# Fitting a nanobody to a DUF2007 domain

A site built from strands, loops and helices poses a mixed chemical problem: a binder must cover nonpolar side chains without stranding nearby charges and backbone groups away from water. The target here was a DUF2007 domain-containing protein from Saprospirales.

Target sequence: MEMETIFISVSELKVMTAMHLLKEAGITAHHINKMDSAHANIFGEIQIIVHKEDEDKARVILQEAEII

Starting nanobody: QVQLVESGGGSVQAGGSLRLSCAASGSTFILDIMGWYRQAPGKQRELVAAIEVLGDTKYADFVKGRFTISRDNAKNTVYLQMNSLKPEDTAVYYCKAAYISYGRGLRVYDYWGQGTQVTVSS

Predicted complex (target, then binder):
């Protein structure tokens, strides 16, 4: 049940690419957008979260794809 | 400690141009995201533009192609070229940067500059 952030980007394209790769690997992933309000201290970055047990596998996948 | 120092602000007439710079010092690592916020008196601080280490960018809708963000990774420096300036662009412009550590658990370290004033006269 515990979720971990494994990737942060301001690029929607990078986020969607990463989500696709994780889904193809059978990893449950969600993206959340911190720029969902007019708060001045937000970059508008999008976070990808996965279950804690998938964190290491997800990170390896994104590293091999040169996303991180 | 990482310190962000802005420069390039000032006063210009409407239609003019300014180029903002923000240099990060005290870091042995490349900052993952650098960008600019602005705040006019009595208003909330709002994102202007952000750029990632590999060059991907994000612009606020109000920019409408008038501003261009760029960075020099070797100098840990971000730039904002501001063209076709309007009086409504008058604000304090703040540099912001983030470092993302992928160690055991992802960690984000945020840094802010002290701001530089941009004033656009009609």
């Amino acid at each position: 049940m515990e979720m971990e952030t494994i990737f942060i980007s301001v690029s929607e394209l990078k986020v969607m690419t990463a989500m696709h790769l994780l889904k193809e690997a059978g990893i449950t992933a969600h993206h959340i957008n911190k720029m969902d309000s007019a708060h001045a201290n937000i970059f508008g970055e999008i976070q990808i979260i996965v279950h804690k047990e998938d964190e290491d596998k997800a990170r390896v996948i994104l590293q091999e794809a040169e996303i991180i | 400690q990482v310190q962000l120092v802005e420069s390039g602000g000032g006063s210009v007439q409407a239609g003019g141009s300014l180029r903002l710079s923000c240099a990060a010092s005290g870091s042995t690592f490349i900052l993952d995201i650098m960008g600019w916020y602005r705040q006019a008196p009595g208003k909330q601080r709002e994102l202007v533009a952000a750029i990632e280490v590999l060059g991907d960018t994000k612009y606020a809708d109000f920019v409408k192609g008038r501003f261009t963000i760029s960075r020099d990774n070797a100098k840990n420096t971000v730039y904002l070229q501001m063209n076709s300036l309007k009086p409504e662009d008058t604000a304090v412009y703040y540099c912001k940067a983030a470092y993302i550590s992928y160690g055991r658990g992802l960690r984000v370290y945020d840094y802010w500059g002290q701001g530089t004033q941009v004033t656009v006269s009609s």

All structures and binding outcomes described here came from computational prediction, and none was measured. Numbering is sequential along each chain, without an antibody scheme. Each design was made from, and compared with, the best one so far, called the reference.

## G to D at position 105, L to P at position 106

In the binder's CDR3, G105 grazed target E55 and R59, while L106 lay against target strand residues T5 to F7 and I8. The calculation disfavored the pair and gave no reliable pose. Proline probably could not supply leucine's reach, although the aspartate may also have contributed.

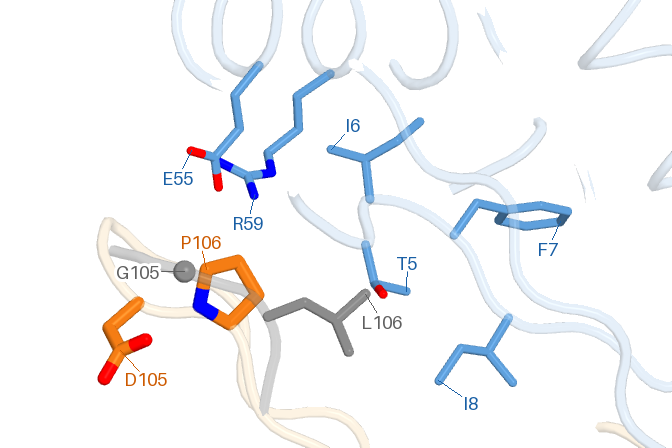
G to D at position 105 and L to P at position 106, overlaid on the reference pose, with old side chains gray, new ones orange and target T5 to I8, E55 and R59 blue. Here and below, any dashes link polar atoms that lie close in one sampled model; a bond that most other predictions lack is treated as absent in the text.

## K to V at position 58, L to W at position 106

Binder K58, in CDR2, rested on target V10, and L106 covered the target strand. This design was also disfavored, and its placement was uncertain. Tryptophan may have been too bulky, but neither replacement was tested alone.

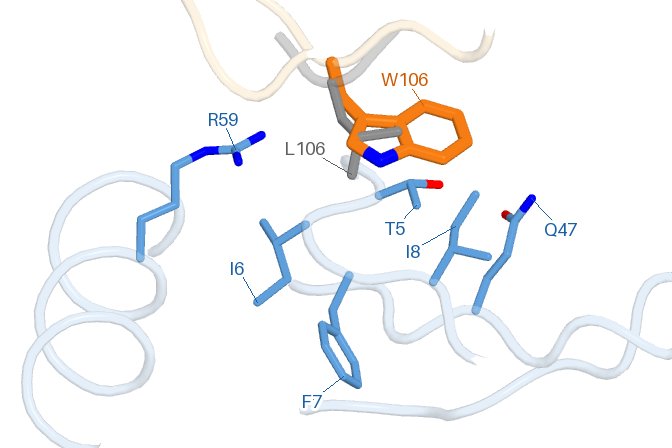
L to W at position 106, beside target T5 to I8, Q47 and R59.

## A to S at position 97

Binder A97, in CDR3, made only marginal contact with target F43. Serine was disfavored, leaving no dependable pose. So slight a contact did not explain the result.

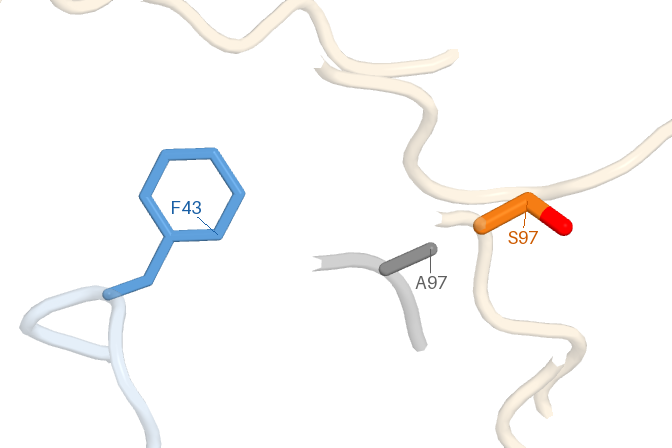
A to S at position 97, near target F43.

## A to D at position 50, K to Y at position 58

In CDR2, binder A50 touched target F43 and K58 touched target V10. The calculation disfavored the combination and could not settle on a complex. One plausible cost was stripping water from a carboxylate to place it against a phenyl ring.

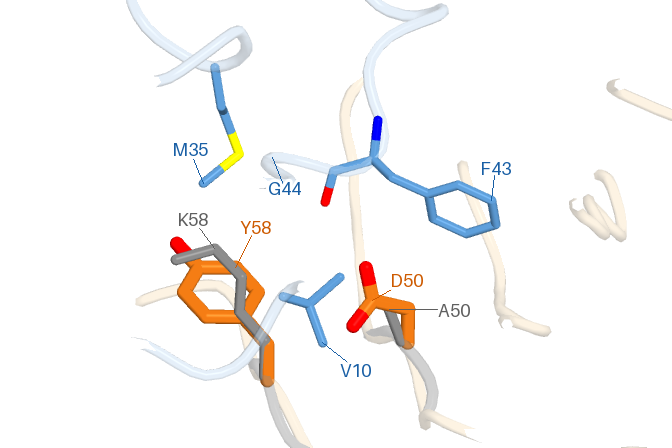
A to D at position 50 and K to Y at position 58, overlaid on the reference pose near target V10, M35, F43 and G44.

## K to W at position 96

Binder K96, in CDR3, lay against target F43 and hydrogen-bonded to the backbone of target N41. Tryptophan was disfavored, with no trustworthy pose. Its rigid double ring may have crowded the target loop.

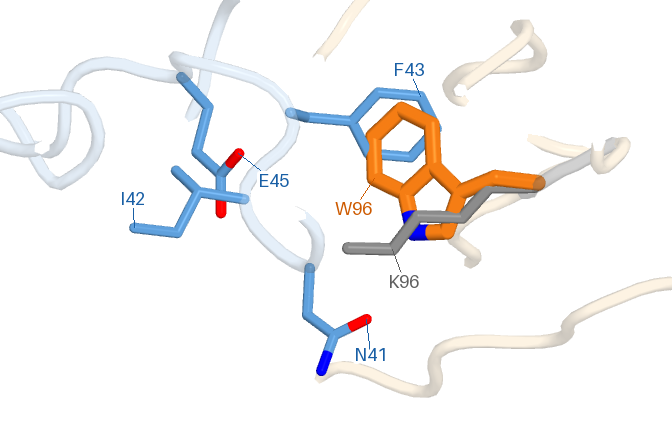
K to W at position 96, overlaid on the reference pose near target N41, I42, F43 and E45.

## M to L at position 34, K to S at position 96

Binder M34, in CDR1, scarcely reached target F43, whereas K96 engaged both F43 and N41. The design was disfavored and could not be placed reliably. Serine was perhaps too short to cover the ring, though an effect of leucine could not be excluded.

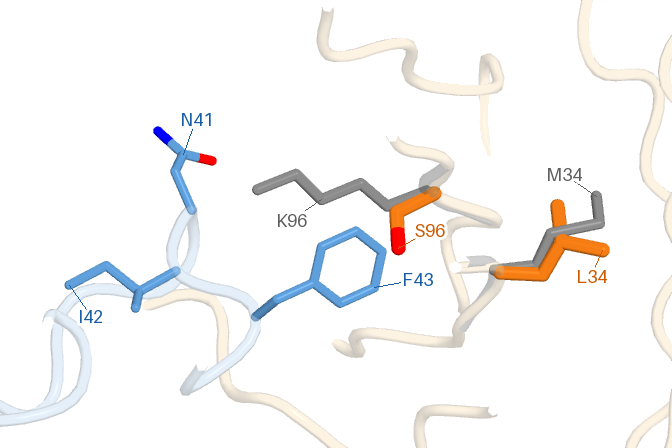
M to L at position 34 and K to S at position 96, overlaid on the reference pose near target N41, I42 and F43.

## A to P at position 50, K to V at position 96

Binder A50 and K96 both bordered target F43, with K96 also bonding to the target N41 backbone. The calculation favored this design, and it became the reference.

P50 touched target V10 as well as F43. V96 kept the F43 contact without the hydrogen bond, while binder framework residue Y37 lost its packing against that ring. Compact nonpolar side chains seemed to suit this patch, although the credit could not be divided between them.

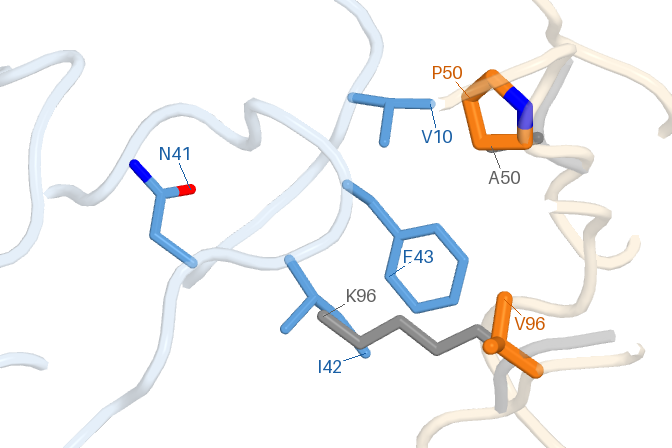
A to P at position 50 and K to V at position 96, with target V10, N41, I42 and F43.

## D to Q at position 56, D to N at position 110

Binder D56, in CDR2, touched target S11 and formed a salt bridge with target K14. Binder D110, in CDR3, lay against target I42. The two amides were favored, and both were carried forward.

Q56 contacted S11 and K14 without a salt bridge, and N110 stayed on I42. Neutral amides generally cost less to withdraw from water than carboxylates do, which may have outweighed the lost ion pair.

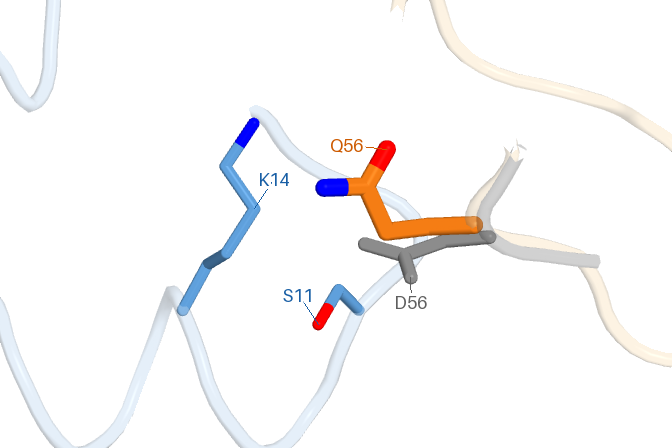
D to Q at position 56, with target S11 and K14.

## I to L at position 100, Y to R at position 102

In CDR3, binder I100 touched target I8, while Y102 covered target F7 and I68 and made a backbone hydrogen bond to target R59. The calculation disfavored these replacements.

L100 still met I8. R102 kept I68 and bonded to the target I6 backbone, but it lost F7, and binder L106 lost I6. The new positive charge sat close to target R59, so repulsion may have added to the poorer packing.

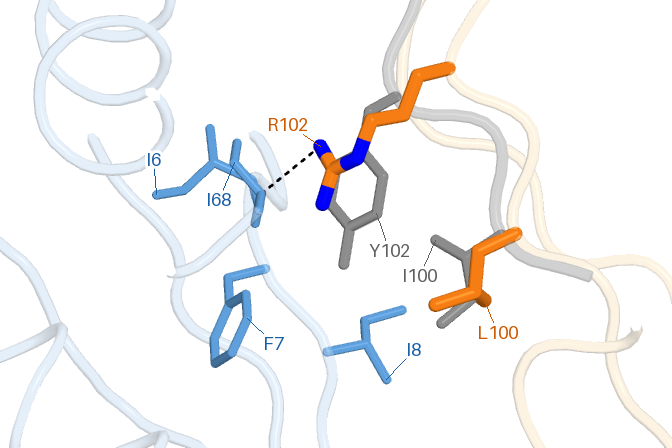
I to L at position 100 and Y to R at position 102, with target I6, F7, I8 and I68.

## I to P at position 100

Binder I100 rested on target I8. Proline in its place was disfavored. It preserved that contact, and binder V108 also reached I8, but L106 left I8 and Y102 lost both target F7 and its bond to target R59. Proline's constrained backbone probably disturbed its neighbors in the loop.

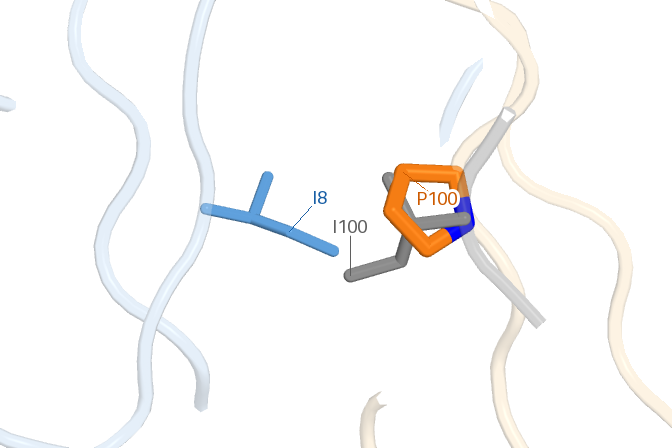
I to P at position 100, with target I8.

## L to F at position 106

In this reference, binder L106 spanned target T5 to I8 and met target H39 through packing and a backbone hydrogen bond. The calculation was essentially indifferent to phenylalanine, so leucine stayed.

F106 covered the strand but not H39. Binder V108 gained target I8, while I33 lost target V10 and Y102 lost its contacts with target F7 and R59. The ring apparently fitted without offering a net benefit.

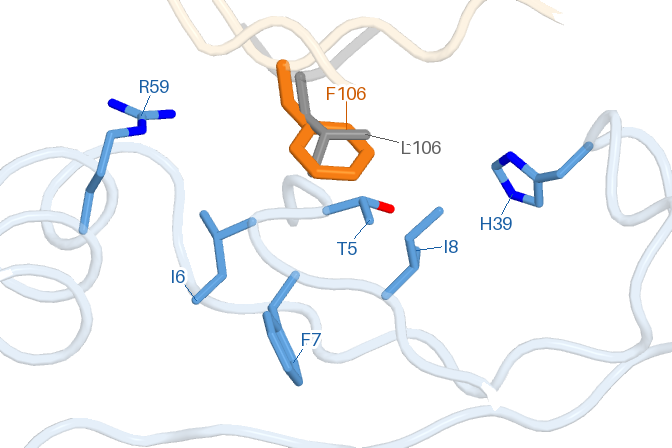
L to F at position 106, with target T5 to I8, H39 and R59.

## I to K at position 33, K to R at position 58

Binder I33, in CDR1, bridged target V10 and F43, while K58 by now had no consistent partner. The design was strongly disfavored and yielded no reliable pose. A charge between two nonpolar side chains seemed a likelier cause than the conservative change at position 58.

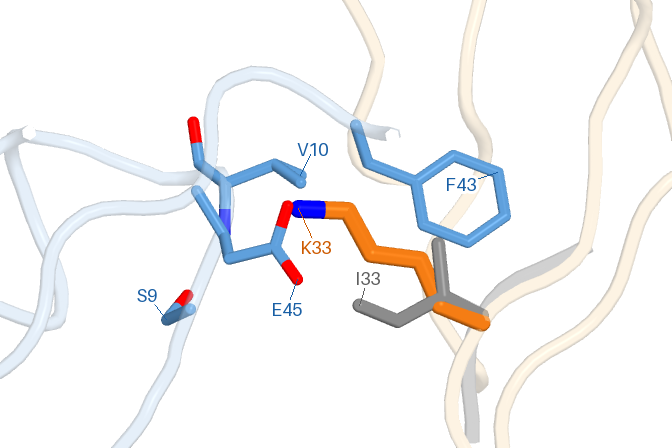
I to K at position 33, overlaid on the reference pose near target S9, V10, F43 and E45.

## E to L at position 52, L to N at position 106

Binder E52, in CDR2, hydrogen-bonded to target S9 and the V10 backbone and paired with target K14. L106 lay along the target strand and H39. The calculation strongly disfavored the pair, and the pose was unresolved. Both replacements plausibly hurt, since one removed a polar network and the other put an amide on a largely nonpolar surface.

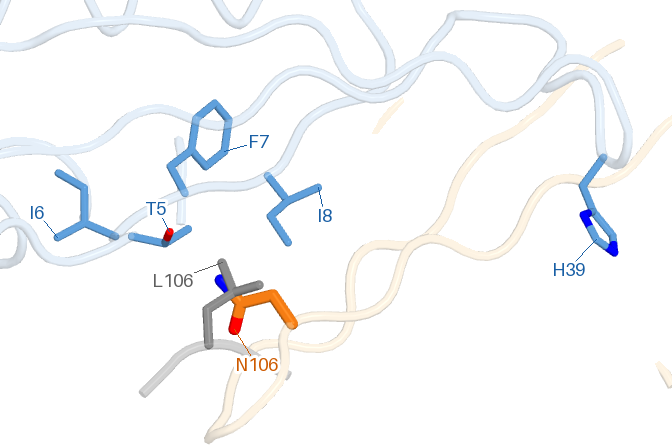
L to N at position 106, with target T5 to I8 and H39.

## A to V at position 98, N to L at position 110

In CDR3, binder A98 touched target F43 and N110 touched target I42. This design was strongly disfavored, with no credible placement. Valine may have crowded F43, but the cause was not isolated. Added hydrophobicity was evidently no guarantee of improvement near this loop.

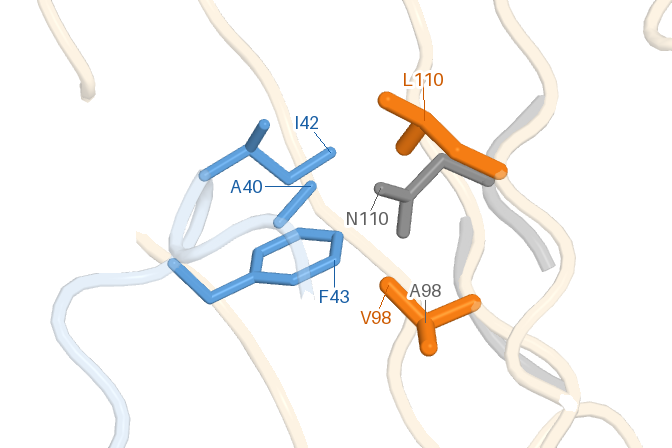
A to V at position 98 and N to L at position 110, overlaid on the reference pose near target A40, I42 and F43.

## G to P at position 105

Binder G105 only brushed target E55. Proline was strongly favored by the calculation and entered the reference.

P105 itself merely grazed target E4, and L106 lost target F7. However, neighboring binder R104 gained a salt bridge to target D56 and packed against target R59 despite their like charges. Exchanging flexible glycine for proline probably held the loop in a shape that presented R104 to the helix.

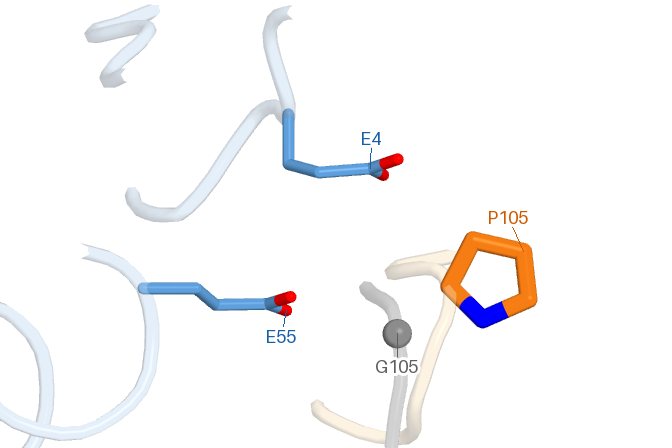
G to P at position 105, with target E4 and E55.

## R to I at position 104

Binder R104 lay against target E55 and R59 and paired with target D56. Isoleucine was disfavored. It hardly reached any of the three, suggesting that arginine's length and salt bridge were worth more than relief from repulsion by R59.

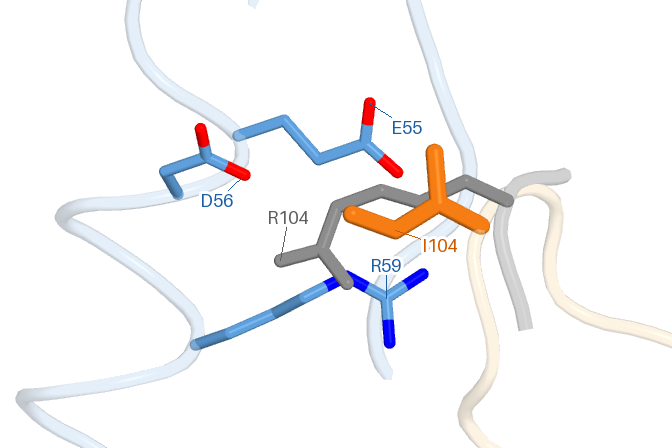
R to I at position 104, with target E55, D56 and R59.

## E to L at position 52, L to F at position 106

Binder E52 held its polar network with target S9, V10 and K14, and L106 touched target T5, I6 and I8. The calculation strongly disfavored the design.

L52 retained only packing on V10, while F106 added target F7. Binder I33 lost V10, and Q56 lost target S11. Because phenylalanine alone had been neutral, albeit in an earlier reference, the missing glutamate was the likely cause.

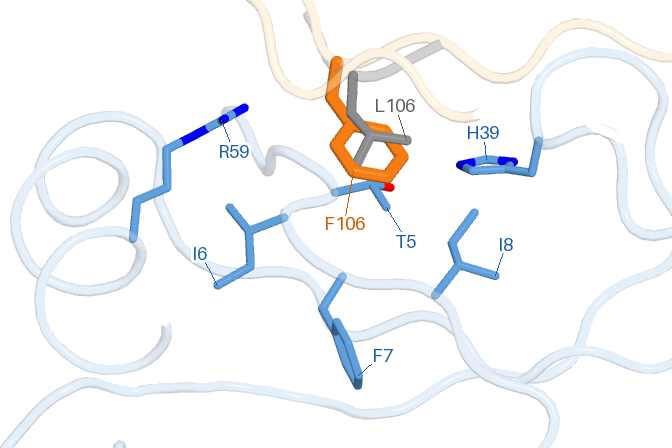
L to F at position 106, with target T5 to I8, H39 and R59.

## G to D at position 35, P to L at position 50

Binder G35, in CDR1, lay just within reach of target F43, and P50 touched target V10 and F43. These replacements were strongly disfavored.

The pose shifted, with D35 grazing target H39 and L50 keeping proline's partners. Binder K58 gained a bond to the V10 backbone and Y102 reached target I6, but I33 lost both V10 and F43, and Y37 lost its bond to the target I42 backbone. Extra bulk, charge or both probably displaced the binder.

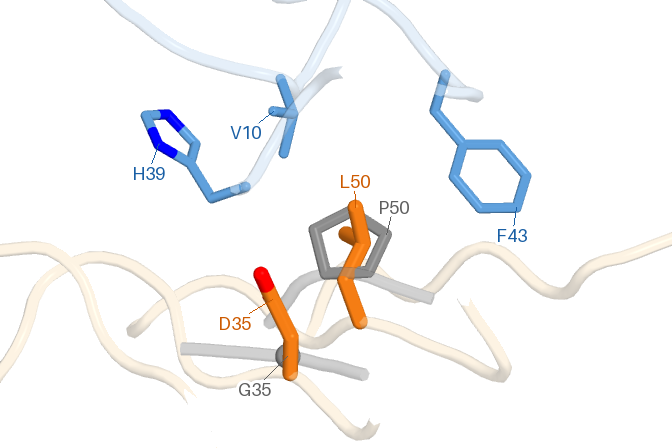
G to D at position 35 and P to L at position 50, with target V10, H39 and F43.

## I to S at position 33, V to I at position 96

Binder I33 contacted target V10 and F43, and V96 contacted F43. The calculation strongly disfavored this combination. S33 kept only F43, while I96 added target I42 and binder V108 gained target A40. Those additions apparently did not repay the lost nonpolar bridge to V10, though crowding by I96 remained possible.

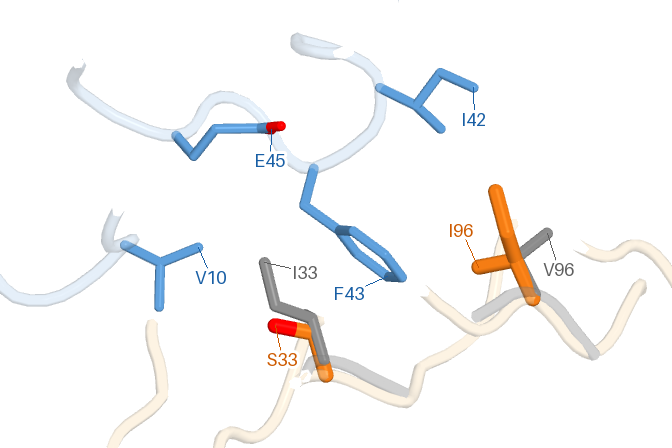
I to S at position 33 and V to I at position 96, with target V10, I42, F43 and E45.

## The resulting design and what the predictions favored

The best design combined A to P at position 50, D to Q at position 56, K to V at position 96, G to P at position 105 and D to N at position 110. It was strongly favored over the start, and its interface was predicted with confidence.

Final nanobody: QVQLVESGGGSVQAGGSLRLSCAASGSTFILDIMGWYRQAPGKQRELVAPIEVLGQTKYADFVKGRFTISRDNAKNTVYLQMNSLKPEDTAVYYCVAAYISYGRPLRVYNYWGQGTQVTVSS

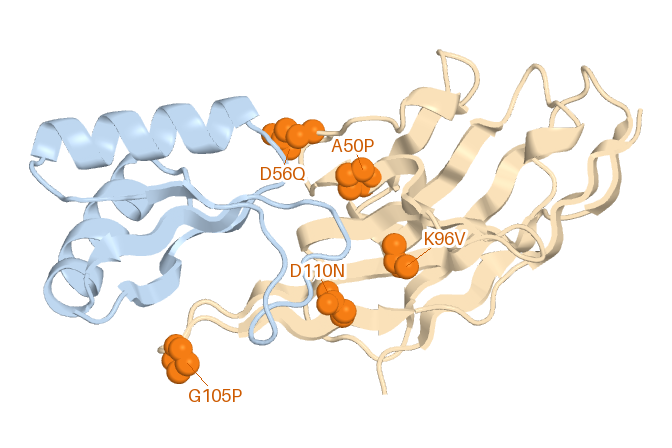
The whole final complex, with the target pale blue, the binder pale orange and side chains that differ from the start shown as orange spheres.

The predictions favored a close-fitting nonpolar surface around target V10 and F43, supplied by binder I33, L47, P50, V96 and A98. Beside it, binder Y37, N110 and W112 met target I42. Glutamate at binder position 52 appeared to be the main polar anchor, engaging target S9, V10 and K14, while neutral amides were preferred as a pair at positions 56 and 110.

In CDR3, the favored arrangement placed I100 and a nonpolar residue at 106, leucine or phenylalanine, on the target strand, with Y102 on target I68. It also had proline at 105 and a long, positive R104 reaching target D56.

The calculations argued against proline at binder position 100 and isoleucine at 104. Largely from paired replacements, and so less firmly, they also argued against new charge or much added bulk around target F43, polar residues at binder positions 33 and 106, and loss of the glutamate at 52.